# Shaping a minibinder against an anti-anti-sigma factor

Let's begin with the starting design, a helical minibinder of 85 residues, and how it sat on its target, an anti-anti-sigma regulatory factor from Cellvibrionales. Every structure and binding effect you will meet here was computed, and none was measured.

The target sequence: MQPGKILVAEQDGAFVIKLVGDVRLTLCTTMDEFFDEMLAVKGFASVVVDLADAVNIDSTTLGLLAKLAIKAKQRFHYIPLVLSTNPDITRVLESMSFDRVFRIREVPLISDEDLGELPVLPDSEEGVKRRVLEAHRVLMGMSESNRAKFRELVTLLEGQCY

The starting binder: METVYEKLKRKLSPEQAKLGAEAIQDQVEEFGEEEEFYDEEIMGELDLEDPESVYRFLARIKEKFPQLFKRQVGALLHHFGVRLN

The two are predicted to dock like this:
């Protein structure tokens, strides 16, 4: 089974991030580190998240995307764009209140650039658990519906991370 | 000499240009007063259903508010494989 992957490119502070396949928590450290690095780039201007080739997106990945968007809005008064041409993926995003933090468009875009695959960053089991917990806390903060969905899981994870 | 308007029209489809203009319009509506990117004349001339109006709007925004253009359109241009310089 092939893991999902994250493809990125940057030009003059404009970033493209493309999620391909089944992006799961094994990439959470890679994503979290890259998103923080991207937002810290001098001259950061914008980011587009391309989900056209994503097959599935787990809740940890959704939480990390939301964290990125919340930081972008807070730091830059900038609301990033998510491109999703799969209506099932779009429905998941909207069910998680992503329309509050991203501009979501279902319009196919034409060009894939020279995208580079992010290397998988190693992390301890504890480091992964911490990022999973944080991602779900972010989701819970986005809406009351999200809070209800994830309260039990977050309580369990908090018990494990003490 | 090719104007910014002519370059945009040559390099962007009407659909791509409309996406960029919508992003700028939304940004100005939400944050325009706080960010001081508002220009009533430029915003008032935009007709999203007229591609020529859209290209003129984008050109004027790029010239007057280049950081707004870069932020709202830059990643789209990059994703489209489009360079304007």
């Amino acid at each position: 089974m092939q893991p999902g992957k994250i493809l990125v490119a940057e030009q003059d502070g404009a970033f493209v991030i493309k999620l391909v396949g089944d992006v799961r928590l094994t990439l959470c450290t890679t994503m979290d580190e890259f998103f923080d690095e991207m937002l810290a780039v001098k001259g950061f201007a914008s980011v587009v998240v391309d989900l056209a080739d994503a097959v599935n997106i787990d809740s940890t990945t959704l939480g990390l995307l939301a964290k990125l968007a919340i930081k972008a809005k807070q730091r830059f008064h900038y609301i990033p764009l998510v491109l999703s041409t799969n209506p099932d993926i779009t429905r998941v995003l909207e069910s998680m209140s992503f329309d509050r933090v991203f501009r979501i468009r279902e319009v196919p875009l034409i060009s894939d650039e020279d995208l580079g695959e992010l290397p998988v960053l190693p992390d301890s089991e504890e480091g992964v658990k911490r990022r999973v917990l944080e991602a779900h806390r972010v989701l819970m903060g986005m809406s009351e519906s999200n809070r209800a969905k994830f309260r039990e899981l977050v309580t369990l994870l908090e018990g494990q991370c003490y | 000499m090719e104007t910014v308007y002519e370059k945009l029209k040559r390099k962007l489809s009407p659909e791509q240009a409309k996406l960029g203009a919508e992003a700028i319009q939304d940004q100005v509506e939400e944050f325009g007063e706080e960010e001081e990117f508002y220009d009533e004349e430029i915003m008032g001339e935009l007709d999203l259903e007229d591609p020529e109006s859209v290209y003129r709007f984008l050109a004027r925004i790029k010239e007057k508010f280049p950081q707004l253009f870069k932020r709202q359109v830059g990643a789209l241009l990059h994703h489209f494989g489009v360079r304007l310089n």

Two binder helices made most of the contact. Helix 5 lay across the target's strands, with Ala75 against target Ser46, Val47 and Val48, and with Leu76, His78, His79 and Phe80 on the surface around them. Its Arg71 reached into neighbouring loops. From helix 2, Asp26 formed salt bridges with target Arg103 and Arg105, while Phe31 rested against target Lys73, His77 and Ile79.

Each mutant was built from the best design up to that point, which I'll call the parent sequence, and compared with it.

## 1. Glu22Ala and Arg83Glu

As for Glu22Ala with Arg83Glu, the binder ended up with worse predicted binding. Glu22, in helix 2, had only grazed target Arg105, and Arg83, in a loop, had grazed target Gln11. The mutant had no reliable pose, so neither swap could be singled out, and both were dropped.

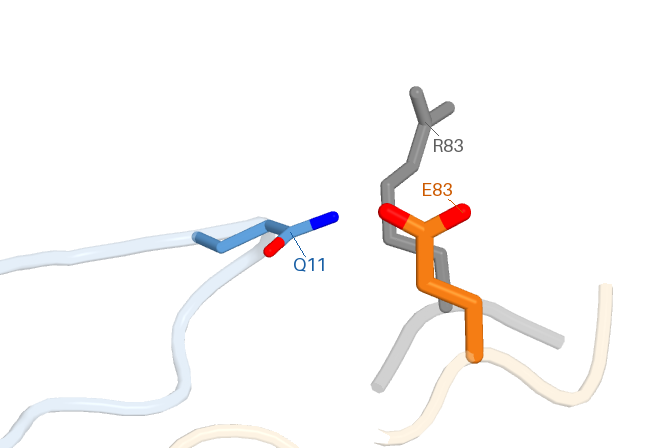
Arg83Glu beside target Gln11, with the old side chain in gray, the new one in orange and target residues in blue. Here and below, any dashes link polar atoms that lie close in one sampled model; only those that persist from model to model count as bonds in the text.

## 2. Met43Glu

Met43Glu was worth a look, because it left predicted binding about where it was. Neither side chain at this helix 3 position touched the target consistently, which probably explains why the added charge mattered little. The parent sequence stayed.

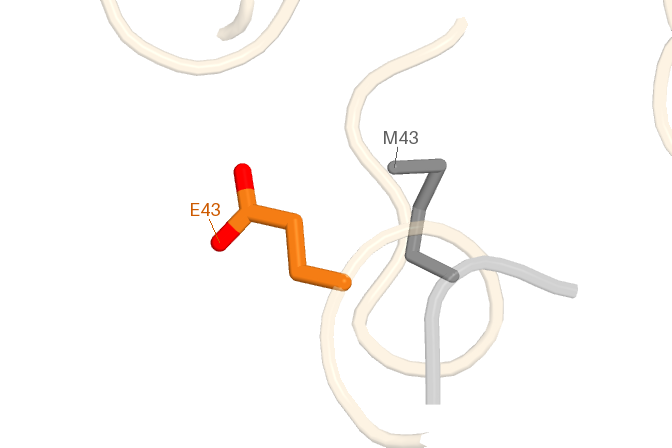
Met43Glu, with no target residue near enough to be drawn.

## 3. Leu19Ala and Arg71Tyr

With Leu19Ala and Arg71Tyr on the binder, predicted binding went down. Leu19, in helix 2, had leaned on target Arg105. Arg71 had hydrogen-bonded to the backbone of target Phe44 and Ala45 while lying against Phe76 and Tyr78. The mutant could not be placed with confidence, this pair alone could not apportion the loss, and it was discarded.

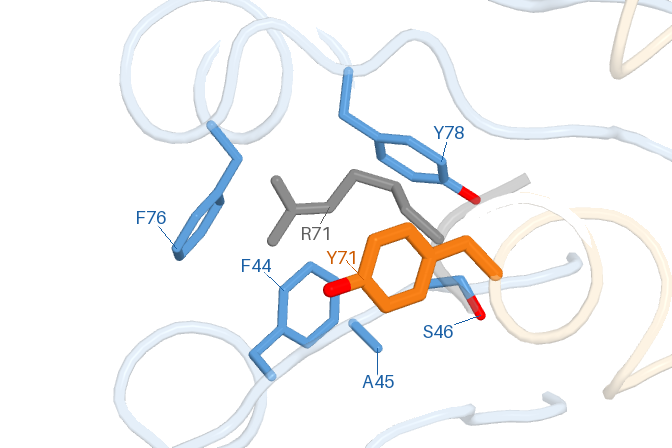
Arg71Tyr among target Phe44, Ala45, Ser46, Phe76 and Tyr78.

## 4. Asp26Trp

Once Asp26Trp was made, the modelled interaction remained about as strong as before. The binder gave up its salt bridges to target Arg103 and Arg105, and the tryptophan settled against target Ile79, which binder Phe31 no longer touched. New nonpolar contact may have offset the lost charge pairing. The swap was not kept.

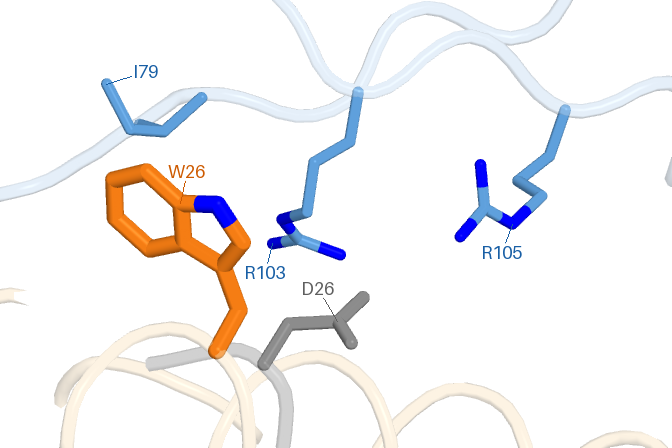
Asp26Trp with target Ile79, Arg103 and Arg105.

## 5. Asp26Tyr

The Asp26Tyr variant was predicted to keep roughly the affinity of the parent sequence. Tyrosine lay against target Ile79 and Arg103, again without salt bridges. So two aromatic residues had now matched the aspartate, suggesting that its charge was dispensable when a ring supplied other contacts. Asp26 stayed.

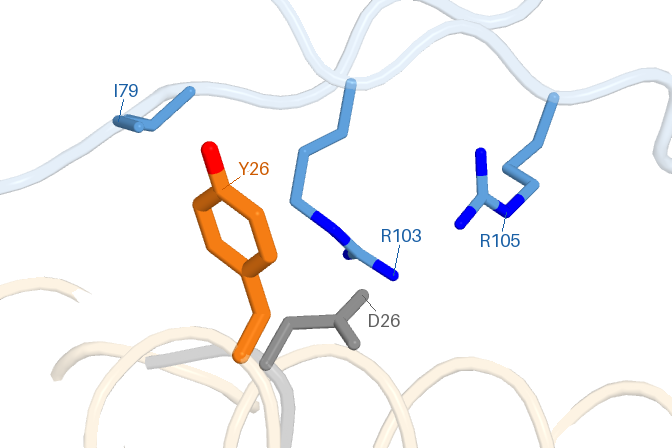
Asp26Tyr with target Ile79, Arg103 and Arg105.

## 6. Arg71Tyr

Carrying Arg71Tyr alone, the modelled complex appeared less stable than that of the parent sequence. Again no trustworthy pose emerged, so this swap could do harm without Leu19Ala. Arginine is long, flexible and rich in hydrogen-bond donors, and a rigid ring presumably could not serve the target backbone at Phe44 and Ala45 in the same way. Arg71 was retained.

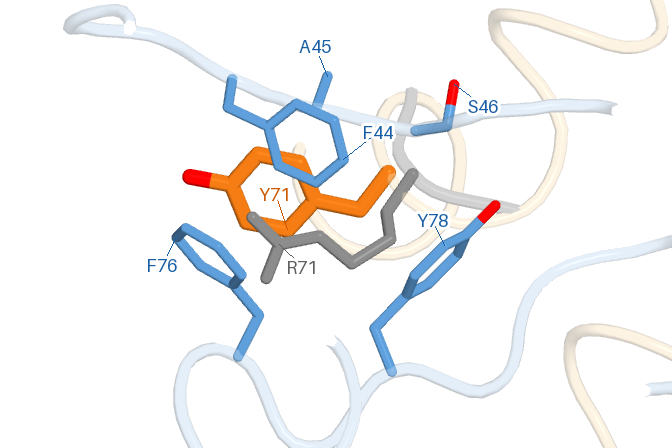
Arg71Tyr as a single swap, near target Phe44, Ala45, Ser46, Phe76 and Tyr78.

## 7. Gln27His and His79Tyr

As for Gln27His with His79Tyr, the binder came out with better predicted binding. In helix 2, Gln27 had hydrogen-bonded to the backbone of target His77, which the new histidine only brushed. In helix 5, Tyr79 preserved the hydrogen bond to target Asp50 and the contacts with Val16, Leu83 and Leu109, and also reached Val48 and Ser111.

A larger ring with a polar tip plausibly suited this mixed surface, but the swaps were never separated, so the credit belongs to the pair. Both entered the parent sequence.

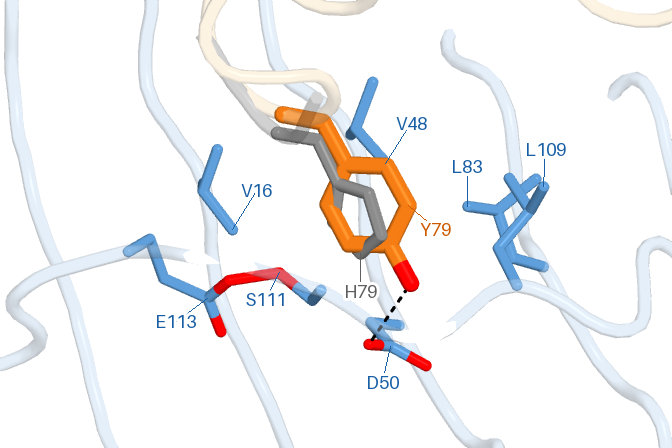
His79Tyr with target Val16, Val48, Asp50, Leu83, Leu109, Ser111 and Glu113.

## 8. His78Leu

His78Leu deserved a look, because it improved predicted binding. In the parent sequence, His78 lay across target Ala9, Glu10, Gln11, Ala14, Phe15 and Val16, with a hydrogen bond to Gln11. Leucine lost that bond but touched the same residues. I would infer that a compact, nonpolar side chain fitted this strand surface well enough to outweigh the loss. Leu78 was carried forward.

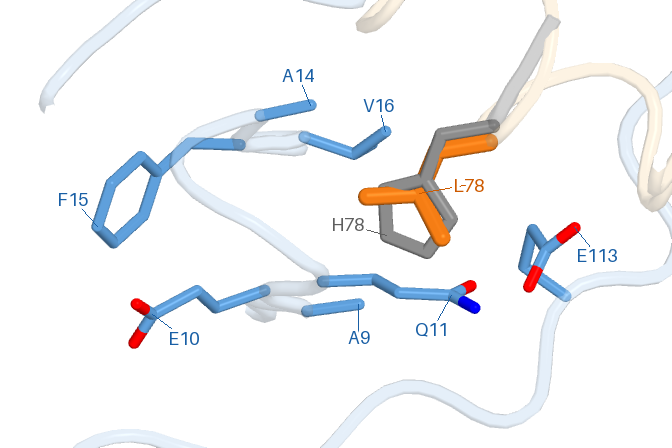
His78Leu against target Ala9, Glu10, Gln11, Ala14, Phe15 and Val16.

## 9. Ala75Met

With Ala75Met on the binder, predicted binding fell sharply. Ala75 had nestled against target Ser46, Val47 and Val48, with a backbone hydrogen bond to Ser46. Methionine retained only contact with Ser46. Nearby, binder Leu76 lost target Val48 and binder Phe80 lost target Leu109, as though the longer side chain had pushed helix 5 out of its seat. The swap was rejected.

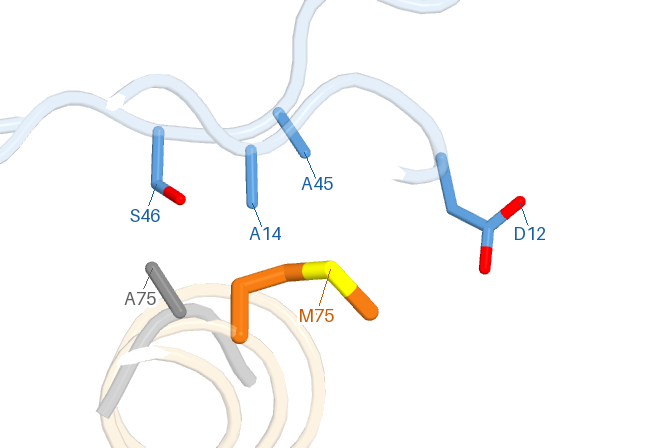
Ala75Met near target Asp12, Ala14, Ala45 and Ser46, with the old binder laid onto the new pose.

## 10. Leu76Ile and Leu78Tyr

Once Leu76Ile and Leu78Tyr were made, the predicted interaction was undermined. Leu76 had spanned target Val48 and Leu81, whereas isoleucine reached only Leu81. Tyr78 covered most of the leucine's patch but lost target Phe15. Either change in shape might have loosened the fit, and neither was kept.

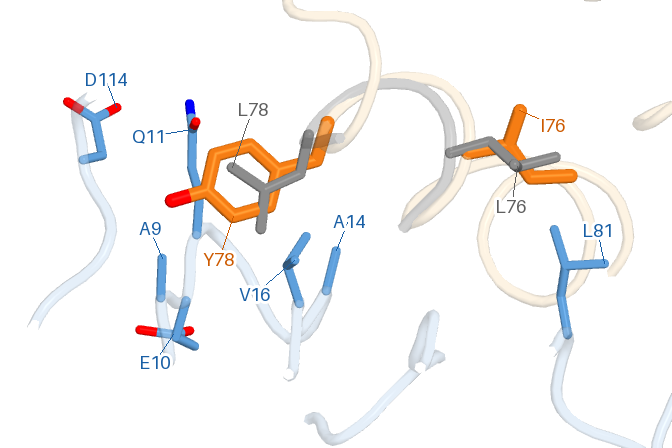
Leu78Tyr and Leu76Ile with target Ala9, Glu10, Gln11, Ala14, Val16 and Leu81.

## 11. Glu22Gln

The Glu22Gln variant was predicted to gain affinity for the target. By this stage Glu22 formed a salt bridge with target Arg105, and the neutral glutamine made only glancing contact there. Binder Asp26 also lost its salt bridge to target Arg103. These contacts don't explain the gain, but Gln22 joined the parent sequence.

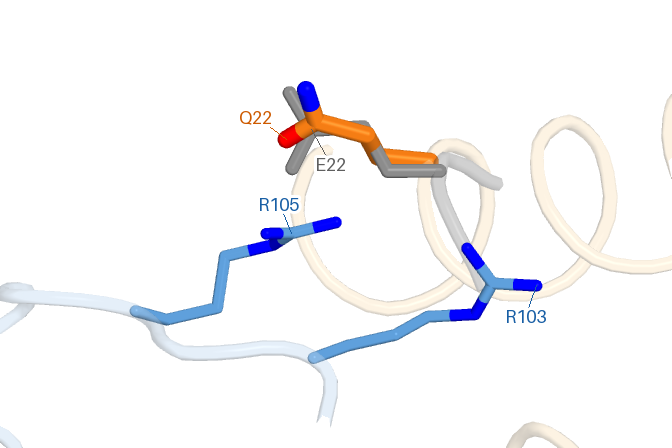
Glu22Gln beside target Arg103 and Arg105.

## 12. Ala75Val

Carrying Ala75Val, the modelled complex appeared far less stable. Valine still touched target Ser46, Val47 and Val48, and added Ala14, but the backbone hydrogen bond to Ser46 disappeared. Binder Leu76 lost target Val48, binder Leu78 lost target Ala9, and binder Glu30 lost its salt bridge to target Arg103. Taken with the methionine result, this suggested there was little room for anything larger than alanine, which stayed.

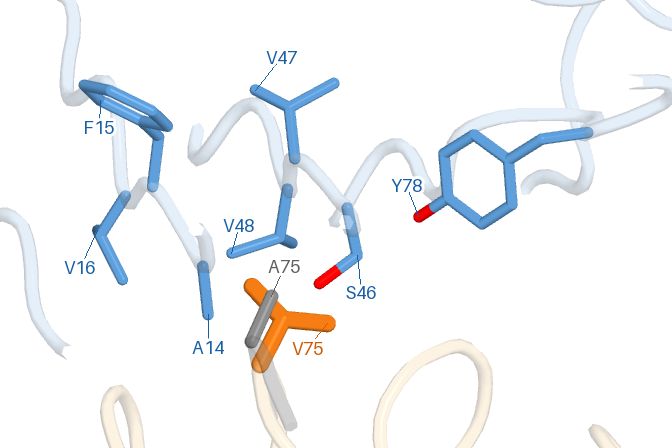
Ala75Val among target Ala14, Phe15, Val16, Ser46, Val47, Val48 and Tyr78.

## 13. Leu76Phe and Tyr79Glu

As for Leu76Phe with Tyr79Glu, the binder ended up far worse in predicted binding, with no dependable pose. Leu76 had rested on target Val48 and Leu81. Tyr79 had lain against target Val16, Leu83 and Ile110, with hydrogen bonds to Asp50 and Ser111. Phenylalanine may have crowded its site, or glutamate may have been repelled by Asp50. The pair could not tell us which, and both were dropped.

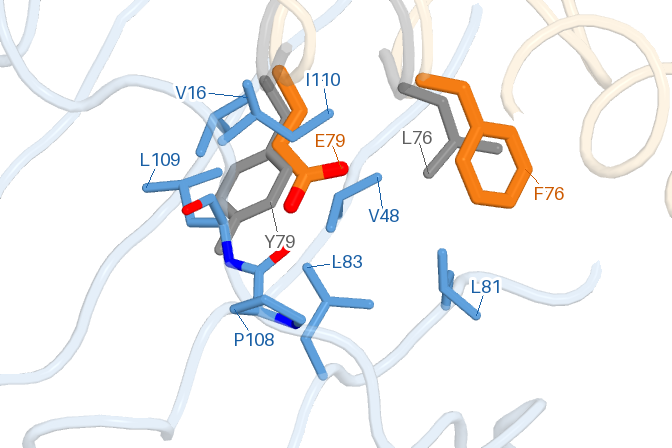
Tyr79Glu and Leu76Phe with target Val16, Val48, Leu81, Leu83, Pro108, Leu109 and Ile110.

## 14. Phe80Val

Phe80Val merited a look, because it impaired predicted binding. Phenylalanine had pressed against target Leu109, which the shorter valine hardly reached, and binder Leu76 came away from target Val48 and Leu81. New contacts with target Asp12 and Gln11 apparently did not compensate. The large ring seemed to help seat its neighbour too, and Phe80 remained.

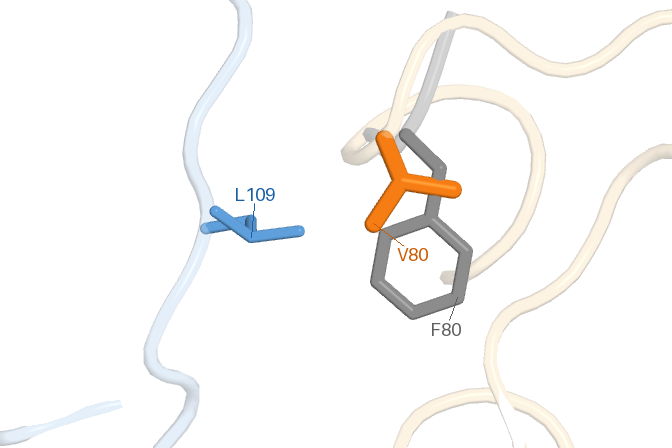
Phe80Val beside target Leu109.

## 15. Leu19Met

With Leu19Met on the binder, predicted binding was essentially flat. Leucine had touched target Arg105, while methionine turned to Val107 and Leu109. One modest contact seems to have been traded for another of similar worth, and the parent sequence was unchanged.

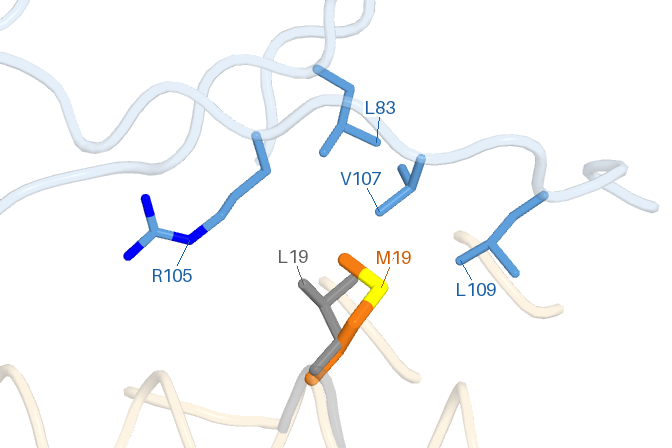
Leu19Met with target Leu83, Arg105, Val107 and Leu109.

## 16. Arg71His

Once Arg71His was made, the modelled interaction was weakened. Arginine now hydrogen-bonded to the backbone of target Phe44, Ala45 and Phe76, and lay against Tyr78. Histidine held on to Ala45 alone. As with tyrosine, a ring apparently could not reproduce arginine's reach and spread of donors, so Arg71 stayed.

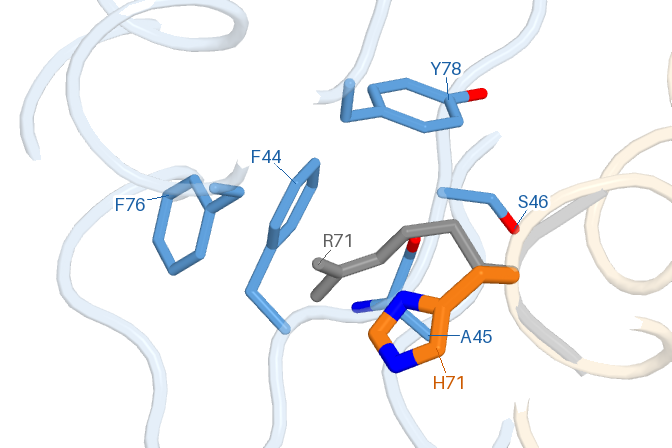
Arg71His among target Phe44, Ala45, Ser46, Phe76 and Tyr78.

## 17. Leu78Tyr

The Leu78Tyr variant was predicted to lose a great deal of affinity. Tyrosine still met target Ala9, Glu10, Gln11 and Val16, but lost Ala14 and Phe15. Both mutants containing Tyr78 had lost Phe15, whereas histidine and leucine reached it, so tyrosine was probably too bulky to settle here. Leu78 was retained.

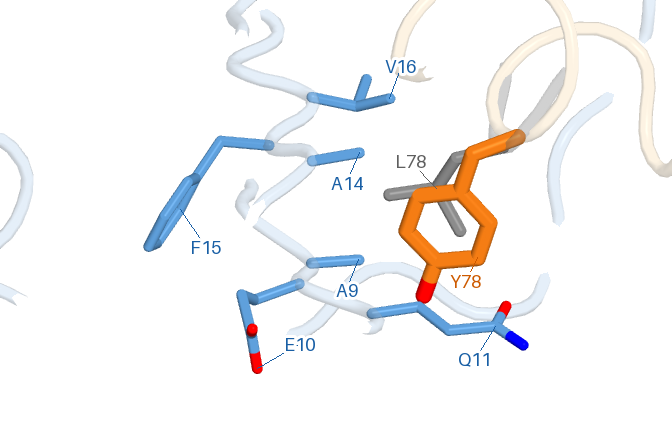
Leu78Tyr against target Ala9, Glu10, Gln11, Ala14, Phe15 and Val16.

## What this target wants

The best design overall came from mutant 11 and carried Glu22Gln, Gln27His, His78Leu and His79Tyr. Its predicted binding was far better than that of the starting design, and its interface was modelled with confidence.

The final binder: METVYEKLKRKLSPEQAKLGAQAIQDHVEEFGEEEEFYDEEIMGELDLEDPESVYRFLARIKEKFPQLFKRQVGALLLYFGVRLN

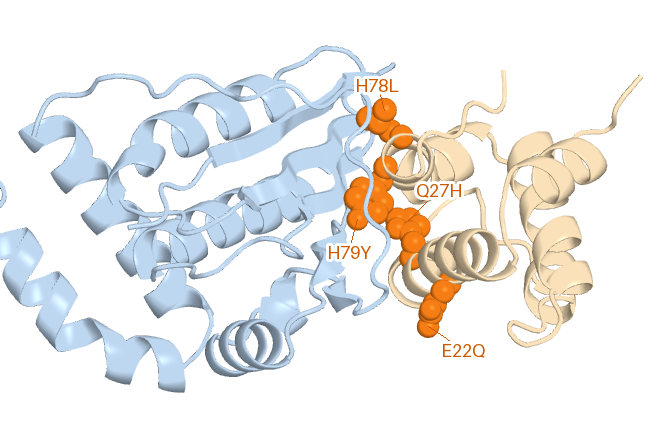
The final complex, with the target in pale blue, the binder in pale orange and side chains that differ from the start as orange spheres.

So what should you take away? The predictions favored a closely seated helix 5. On the binder, that meant a small alanine at 75 against target Ser46 to Val48, and arginine at 71 to reach the target's loop backbone. It meant leucine at 78 over target Ala14 to Val16, and a large nonpolar phenylalanine at 80 against target Leu109. Leu76, spanning target Val48 and Leu81, and Tyr79, bonded to target Asp50, completed the favored set, although those positions were only ever changed in pairs.

Helix 2 looked more forgiving. It accepted methionine at 19 and aromatic residues at 26, and the predictions preferred glutamine to glutamate at 22 despite the lost salt bridge.

Above all, the predictions argued against extra bulk at binder position 75 and tyrosine at 78, and also against tyrosine or histidine at 71 and shrinking 80 to valine.